Q: The target is a DUF3562 domain-containing protein from Intrasporangiaceae: MTGVDEATALEQVRQGLSARFPTVAPSTVRAVVDDVYAVLDGPVRDYVPLLVERASRDRLRELAKRSGDRQRLVGSGPSGG

The starting nanobody, numbered sequentially along its chain, is: QVQLQESGGGLVQAGGSLRLSCAASGTTLSDAILGWYRQAPGKERELVAGITDGGFTSYADSVKSRFTISRDNAKNTVYLQMNSLKPEDTAVYYCAALFPGNRIIEYWGQGTQVTVSS

In silico complex, binder last:
Amino acid sequence: MTGVDEATALEQVRQGLSARFPTVAPSTVRAVVDDVYAVLDGPVRDYVPLLVERASRDRLRELAKRSGDRQRLVGSGPSGG
Amino acid sequence: QVQLQESGGGLVQAGGSLRLSCAASGTTLSDAILGWYRQAPGKERELVAGITDGGFTSYADSVKSRFTISRDNAKNTVYLQMNSLKPEDTAVYYCAALFPGNRIIEYWGQGTQVTVSS
């Protein structure tokens, strides 16, 4: 908690995940982030935004994979990652 | 056995720069969430920067824009570039790694002293 504003950091998480998963609606990204945050266990508060980003990214990867299985390869950029 | 080894600390004049490195052995950091903590005398340890396996970064307000965390998975190393250093940045800096799958698996380095003289 010291030195990191959790609410601001979580908004940065949402923005970054929306950019990383452009085929997922921003409202879905927000819902996933909120779900992950709501169940996060408290003993590592300093890492909350990082843990939320990691778990949310895993979930969004699975959601994007299901959607992408039908249309995935269209529009993907050549960027690494 | 997992070990984290910090290097790059030292004495530097205010306004100067240092680059801290933390290399791991006994495991691969590529899946870890990595962080740099610092602890000044008489103060609690604080997380100053963190980076996920996917590259998302987070910074303490006191170091934002001056410090940059980065990782090089090929070298199994995490870095902290510290610019525009101030005397209040004087502390022991610790590297930490948090591995997914268990929410409390943390490894810590031994720490490296950074002293910023005015």

A: Every structure and change in binding here comes from computation, with nothing measured experimentally.

Q: What do the nanobody replacements F56->M and Y59->F do?

A: Predicted affinity is lower. In CDR2, F56 lies against target Q12, V13, L50 and E53, while Y59 only grazes target V4. The mutant has no reliable pose, but losing the ring's broad contact is a plausible cost.

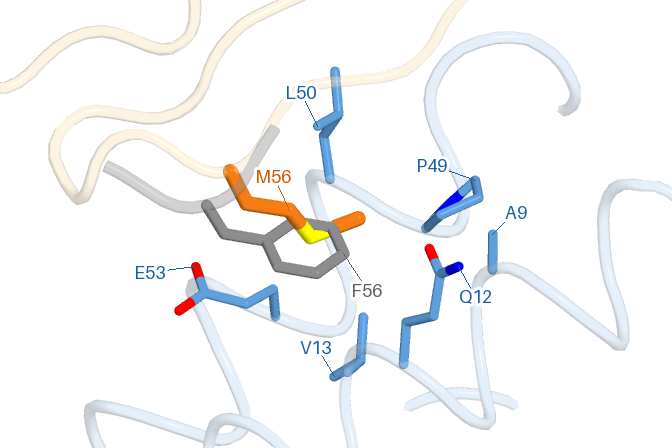
F56->M near target Q12, V13, L50 and E53, with the old side chain gray, the new orange and the target blue. Only one of the repeated predictions is pictured each time, with dashes for its possible hydrogen bonds; some don't hold up in repeat predictions, and the text doesn't count them.

Q: What about I33->P, G50->R, D53->N and G54->A?

A: Predicted binding is much weaker, with no dependable pose. Nanobody I33 in CDR1 normally contacts target Y47, L50, L51 and R54, and nanobody D53 forms salt bridges with target R54 and R57. Asparagine removes that charge, and arginine may crowd position 50.

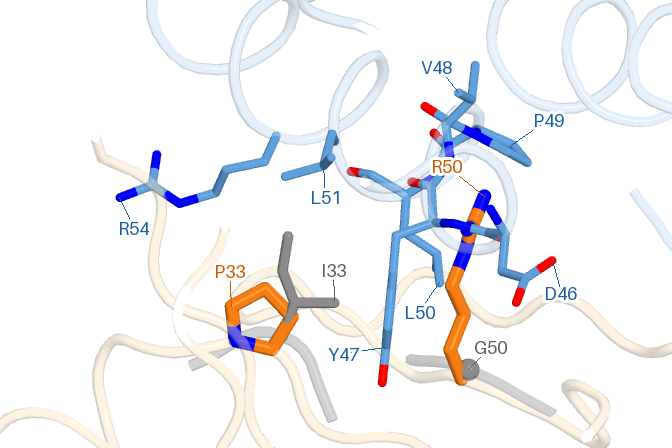
I33->P and G50->R, overlaid on the parent's pose, near target Y47, L50 and L51.

Q: And G54->F, S58->G, A96->G and R103->L?

A: This mutant is far inferior by the score. The parent's G54 backbone hydrogen-bonds to target R20, its S58 touches target L50, and its R103 meets target D41. The mutant's placement is too uncertain to show which change matters.

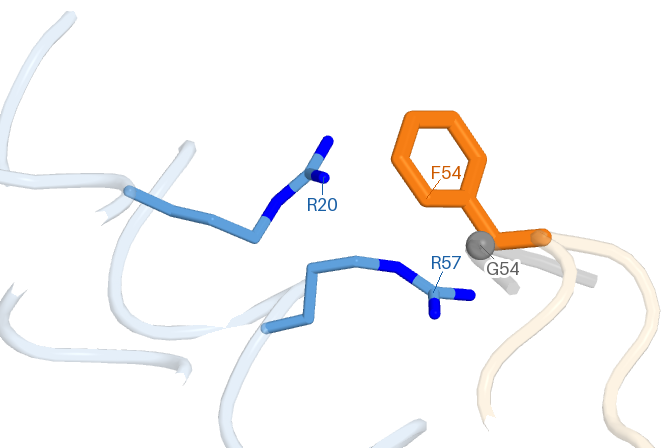
G54->F beside target R20 and R57.

Q: How do T52->N and S58->M fare in CDR2?

A: They are predicted to strengthen binding, and this mutant becomes the parent. Nanobody N52 keeps threonine's hydrogen bond to target E53 and adds one to the target's L50 backbone. The longer, nonpolar M58 reaches target P49 as well as L50. Either could account for the gain.

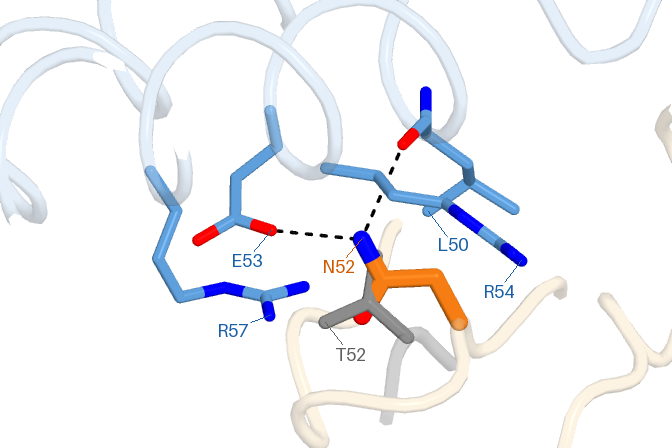
T52->N with target L50, E53 and R54.

Q: What follows from L34->I with F56->Q?

A: Predicted affinity is lower. Nanobody position 34 only brushes target Y47 either way. Q56 retains target V13, L50 and E53 but loses Q12, and a polar amide probably suits this partly hydrophobic patch less than a ring does.

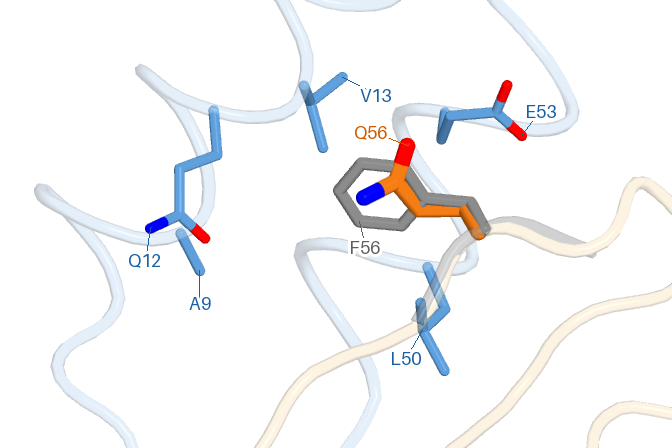
F56->Q among target Q12, V13, L50 and E53.

Q: How about G54->Y and E106->Q?

A: The mutant is superior by the score, so both carry forward. Where glycine hardly reached target R57, nanobody Y54 lies along target R54, R57, D58 and R61, hydrogen-bonding to the last two. Q106 makes no persistent contact, so tyrosine is the likelier contributor, although nanobody D53 loses its salt bridge to R57.

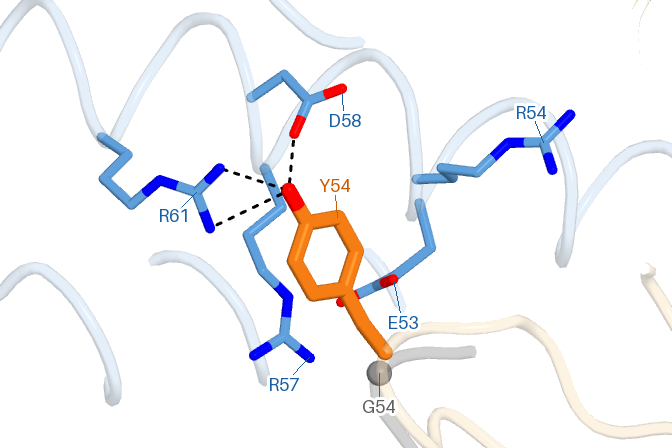
G54->Y against target R54, R57, D58 and R61.

Q: What happens with Y54->W and R103->L?

A: They are predicted to weaken binding greatly, leaving no trustworthy pose. Tryptophan lacks the hydroxyl suited to target D58 and R61, and leucine cannot keep the salt bridge from the parent's R103 to target D41.

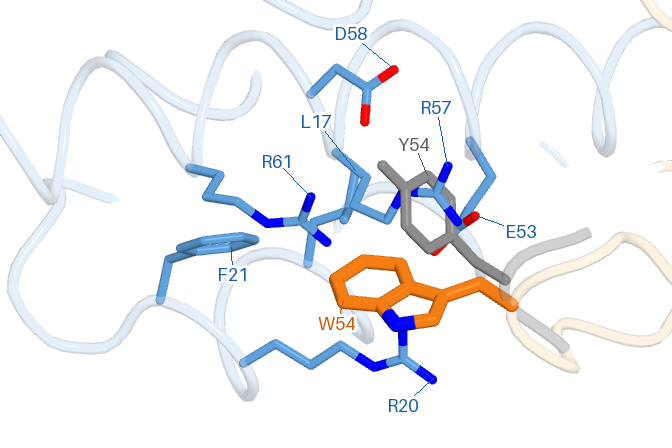
Y54->W with target R20, R57, D58 and R61.

Q: And L34->V, I51->V, Y54->V and F56->I?

A: Predicted affinity is far lower. Nanobody positions 34 and 51 are peripheral to the interface, but 54 and 56 exchange well-connected rings for smaller branched groups. That probably sacrifices contact, though the pose is unresolved.

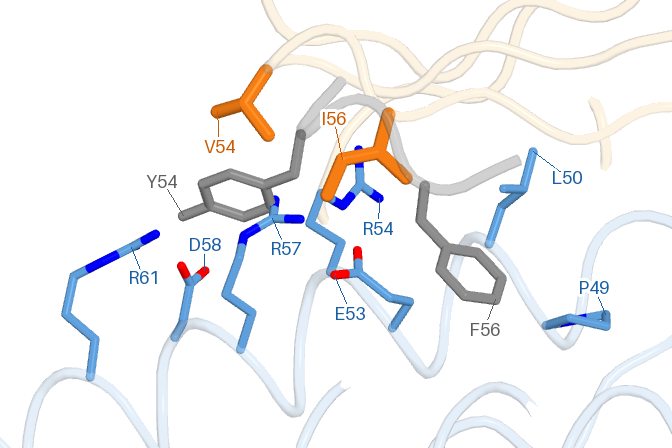
Y54->V and F56->I near target L50, E53, R54 and R57.

Q: What about G50->L with Y59->F?

A: Predicted binding is much weaker. The nanobody's G50 and Y59 only skim target L50 and V4 respectively, so their contacts explain little. Leucine may not fit in glycine's space, but there is no credible pose to check.

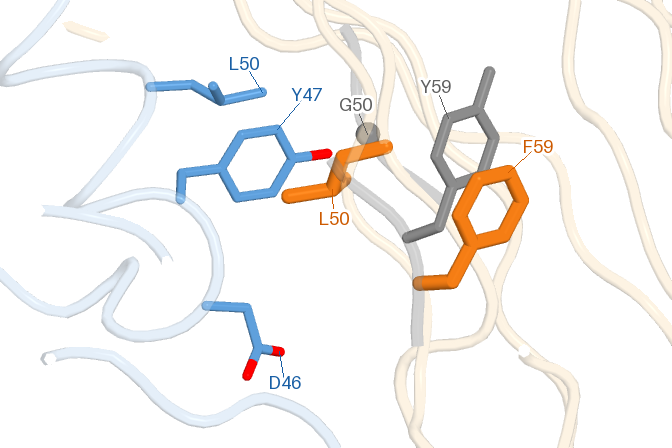
G50->L and Y59->F, with target D46, Y47 and L50.

Q: How does Y54->H with L98->S compare?

A: It is far inferior by the score. Nanobody H54 hydrogen-bonds to target R57 but no longer reaches D58 or R61. In CDR3, S98 keeps target Y47 and loses leucine's contact with V44, while R103 leaves target D41. Both shorter side chains seem to cover too little.

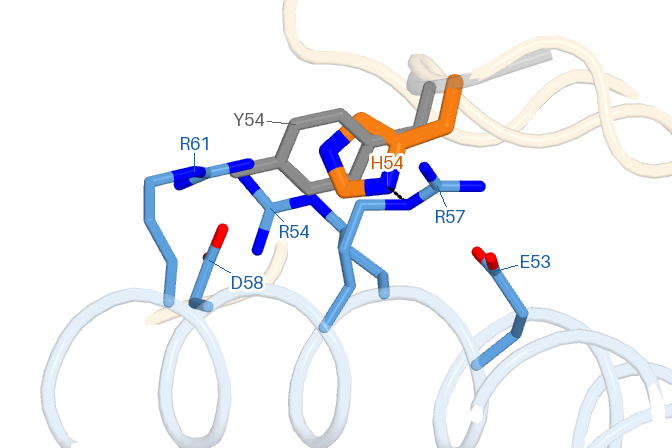
H54 replacing Y54 beside target R54, R57, D58 and R61.

Q: What if Y54->W accompanies F56->Y?

A: Predicted affinity is much lower, and the pose is uncertain. Aromatic character alone seems insufficient: tryptophan alters the ring facing target D58 and R61, while tyrosine adds a hydroxyl where phenylalanine meets target V13 and L50.

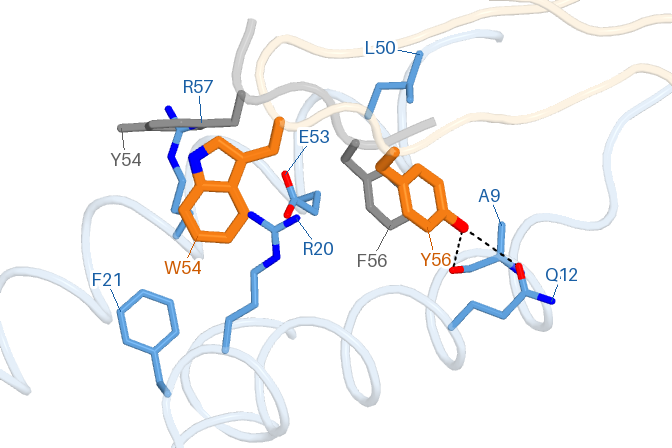
Y54->W and F56->Y with target Q12, L50, E53 and R57.

Q: And D53->E, Y54->W, M58->R and I105->V?

A: These are predicted to weaken binding sharply. Arginine puts a charge where nanobody M58 meets target Y47, P49 and L50, and valine shortens a contact with target V44 and Y47. With no settled pose, the effects cannot be separated.

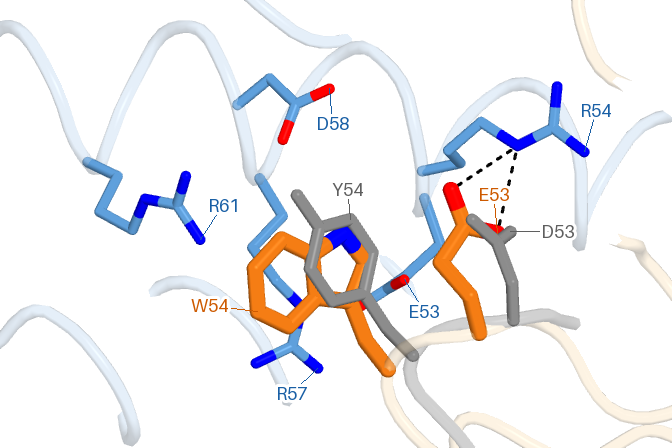
Y54->W and D53->E near target R54, R57 and D58.

Q: What do F56->P and R103->L do?

A: Predicted binding is far weaker. Nanobody P56 touches only target E53, giving up V13 and L50, and L103 loses arginine's hold on target D41. Nanobody Y54 also loses its hydrogen bond to target D58, perhaps because proline reshapes CDR2.

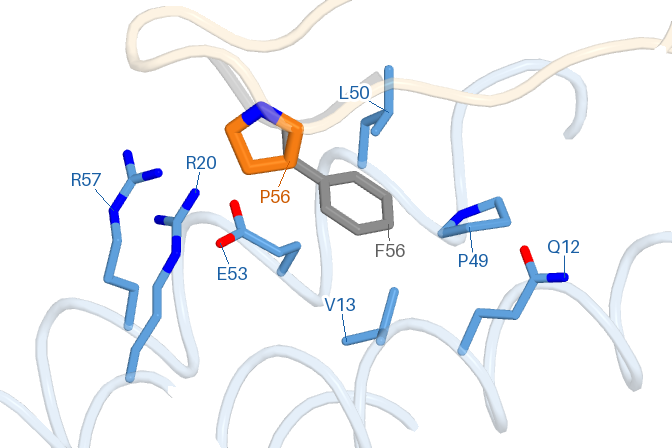
F56->P near target V13, L50 and E53.

Q: How do N52->T and M58->I fare?

A: Predicted affinity is much lower, without a reliable pose. Threonine earlier lacked asparagine's bond to the target's L50 backbone. Isoleucine remains nonpolar, but branching next to the backbone may fit poorly against target P49 and L50.

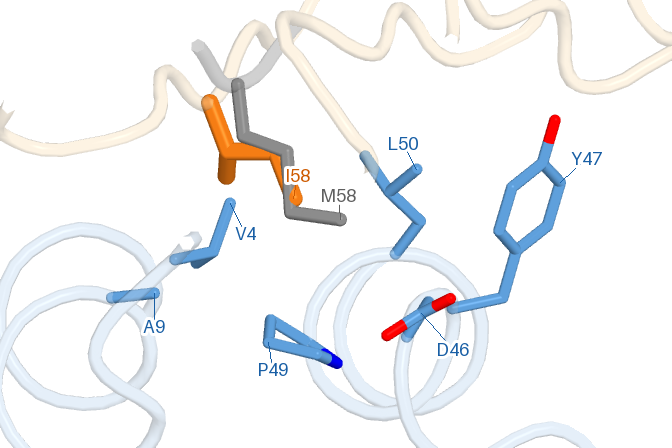
M58->I beside target Y47, P49 and L50.

Q: What about I33->L, G35->I, L98->Q and I104->P?

A: The mutant is inferior by the score. Nanobody L33 keeps isoleucine's partners, and I35 trades a backbone hydrogen bond with target Y47 for packing on Y47 and L50. Q98 gains a hydrogen bond to target R54 but loses V44, and nanobody D53 loses its salt bridge. The new contacts apparently fail to compensate.

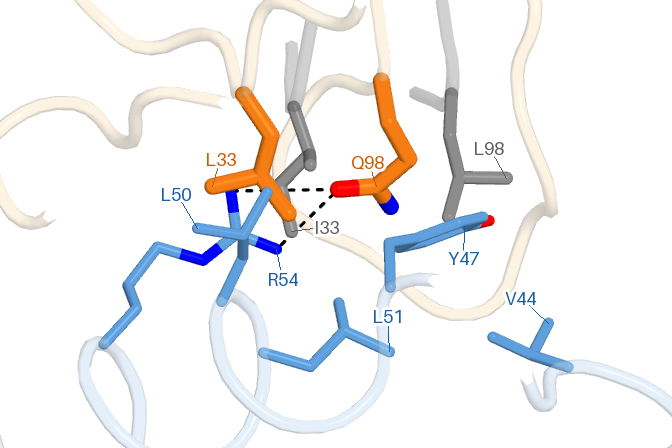
I33->L and L98->Q with target V44, Y47, L51 and R54.

Q: And D31->H, G35->E, Y54->T and F56->H?

A: Predicted binding is much weaker, and the mutant cannot be placed with confidence. Both CDR2 rings are replaced, while glutamate brings bulk and charge to where the nanobody's G35 backbone meets target Y47. Any of these could be costly.

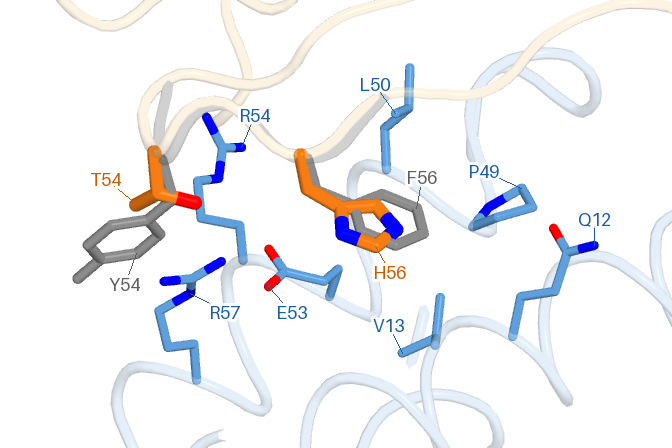
F56->H and Y54->T, overlaid on the parent's pose, near target V13, L50, E53 and R57.

Q: What comes of I33->Y, M58->L, P100->E and G101->R?

A: Predicted affinity is higher, making this the parent. Nanobody Y33 presents a larger surface to the same target residues, Y47, L50, L51 and R54. L58 keeps target P49 and L50 while exchanging Y47 for V4. E100 forms a salt bridge with target R54, which proline scarcely touched, and R101 has no lasting contact. Nanobody R103 shifts from target D41 to L51, so its salt bridge appears dispensable. No single replacement can take the credit.

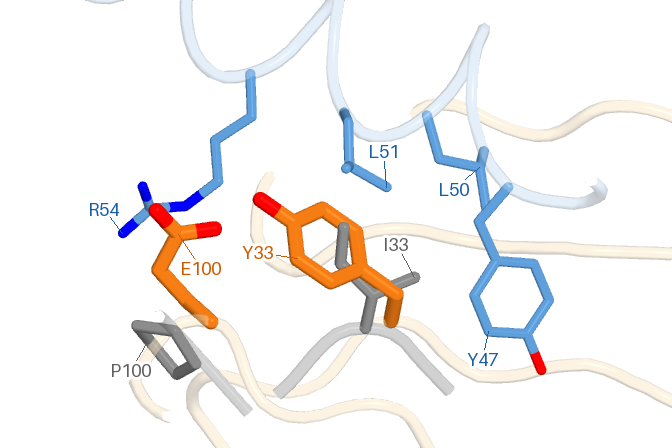
I33->Y and P100->E against target Y47, L50, L51 and R54.

Q: What about Y33->I, N52->T, Y54->G and E100->P?

A: These reversions are predicted to weaken binding greatly. The nanobody loses its bonds from position 52 to the target's L50 backbone, from 54 to target D58 and R61, and from 100 to target R54. Renewed contacts with target R20 and R57 seem a poor substitute.

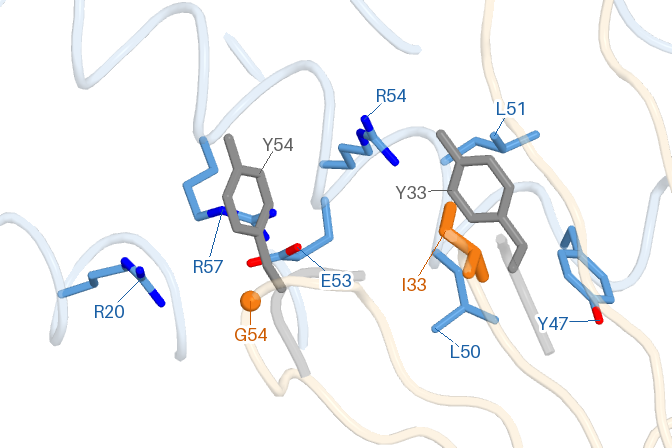
Y33->I and Y54->G with target R20, Y47, R54 and R57.

Q: And D53->K with L58->I?

A: The mutant is far inferior by the score and has no clear pose. Lysine puts a positive charge where nanobody D53 pairs with target R54, inviting repulsion. Isoleucine may again be the wrong shape beside target P49 and L50.

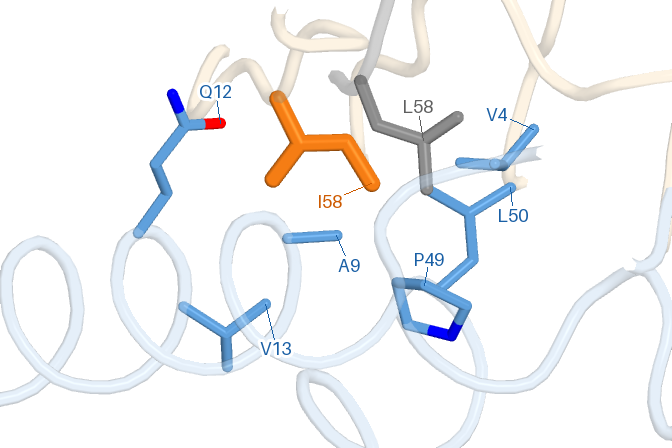
L58->I near target V4, P49 and L50.

Q: Which design is best overall?

A: The parent carrying I33->Y, T52->N, G54->Y, S58->L, P100->E, G101->R and E106->Q. Its predicted binding is far stronger than the starting nanobody's, with a confidently modelled interface: QVQLQESGGGLVQAGGSLRLSCAASGTTLSDAYLGWYRQAPGKERELVAGINDYGFTLYADSVKSRFTISRDNAKNTVYLQMNSLKPEDTAVYYCAALFERNRIIQYWGQGTQVTVSS

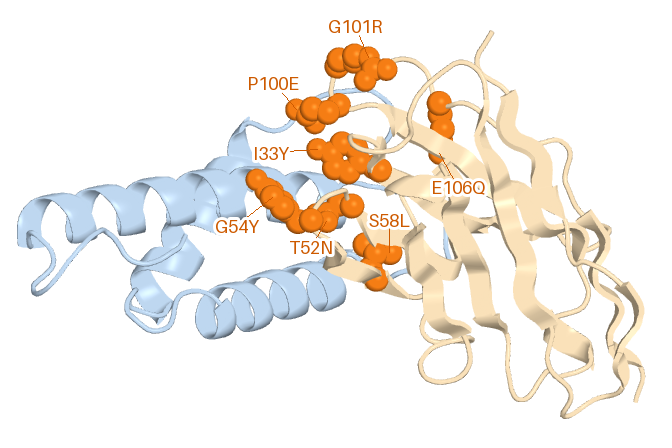
The final complex, target pale blue and nanobody pale orange, with side chains that differ from the start as orange spheres.

Q: What does this target want from a binder?

A: The predictions favor hydrophobic cover over target V44, Y47, P49, L50 and L51, supplied by nanobody Y33, L58 and L98, with F56 spanning target V13 and L50. They favor polar partners around that core: nanobody Y37 for target D46, N52 for target E53 and the L50 backbone, Y54 for target D58 and R61, and acidic D53 and E100 for target R54.

They disfavor replacing Y54 or F56, even with other aromatics, enlarging G35 or G50, placing isoleucine or arginine at 58, and putting a positive charge at 53. Because the replacements come in groups, these preferences remain inferences.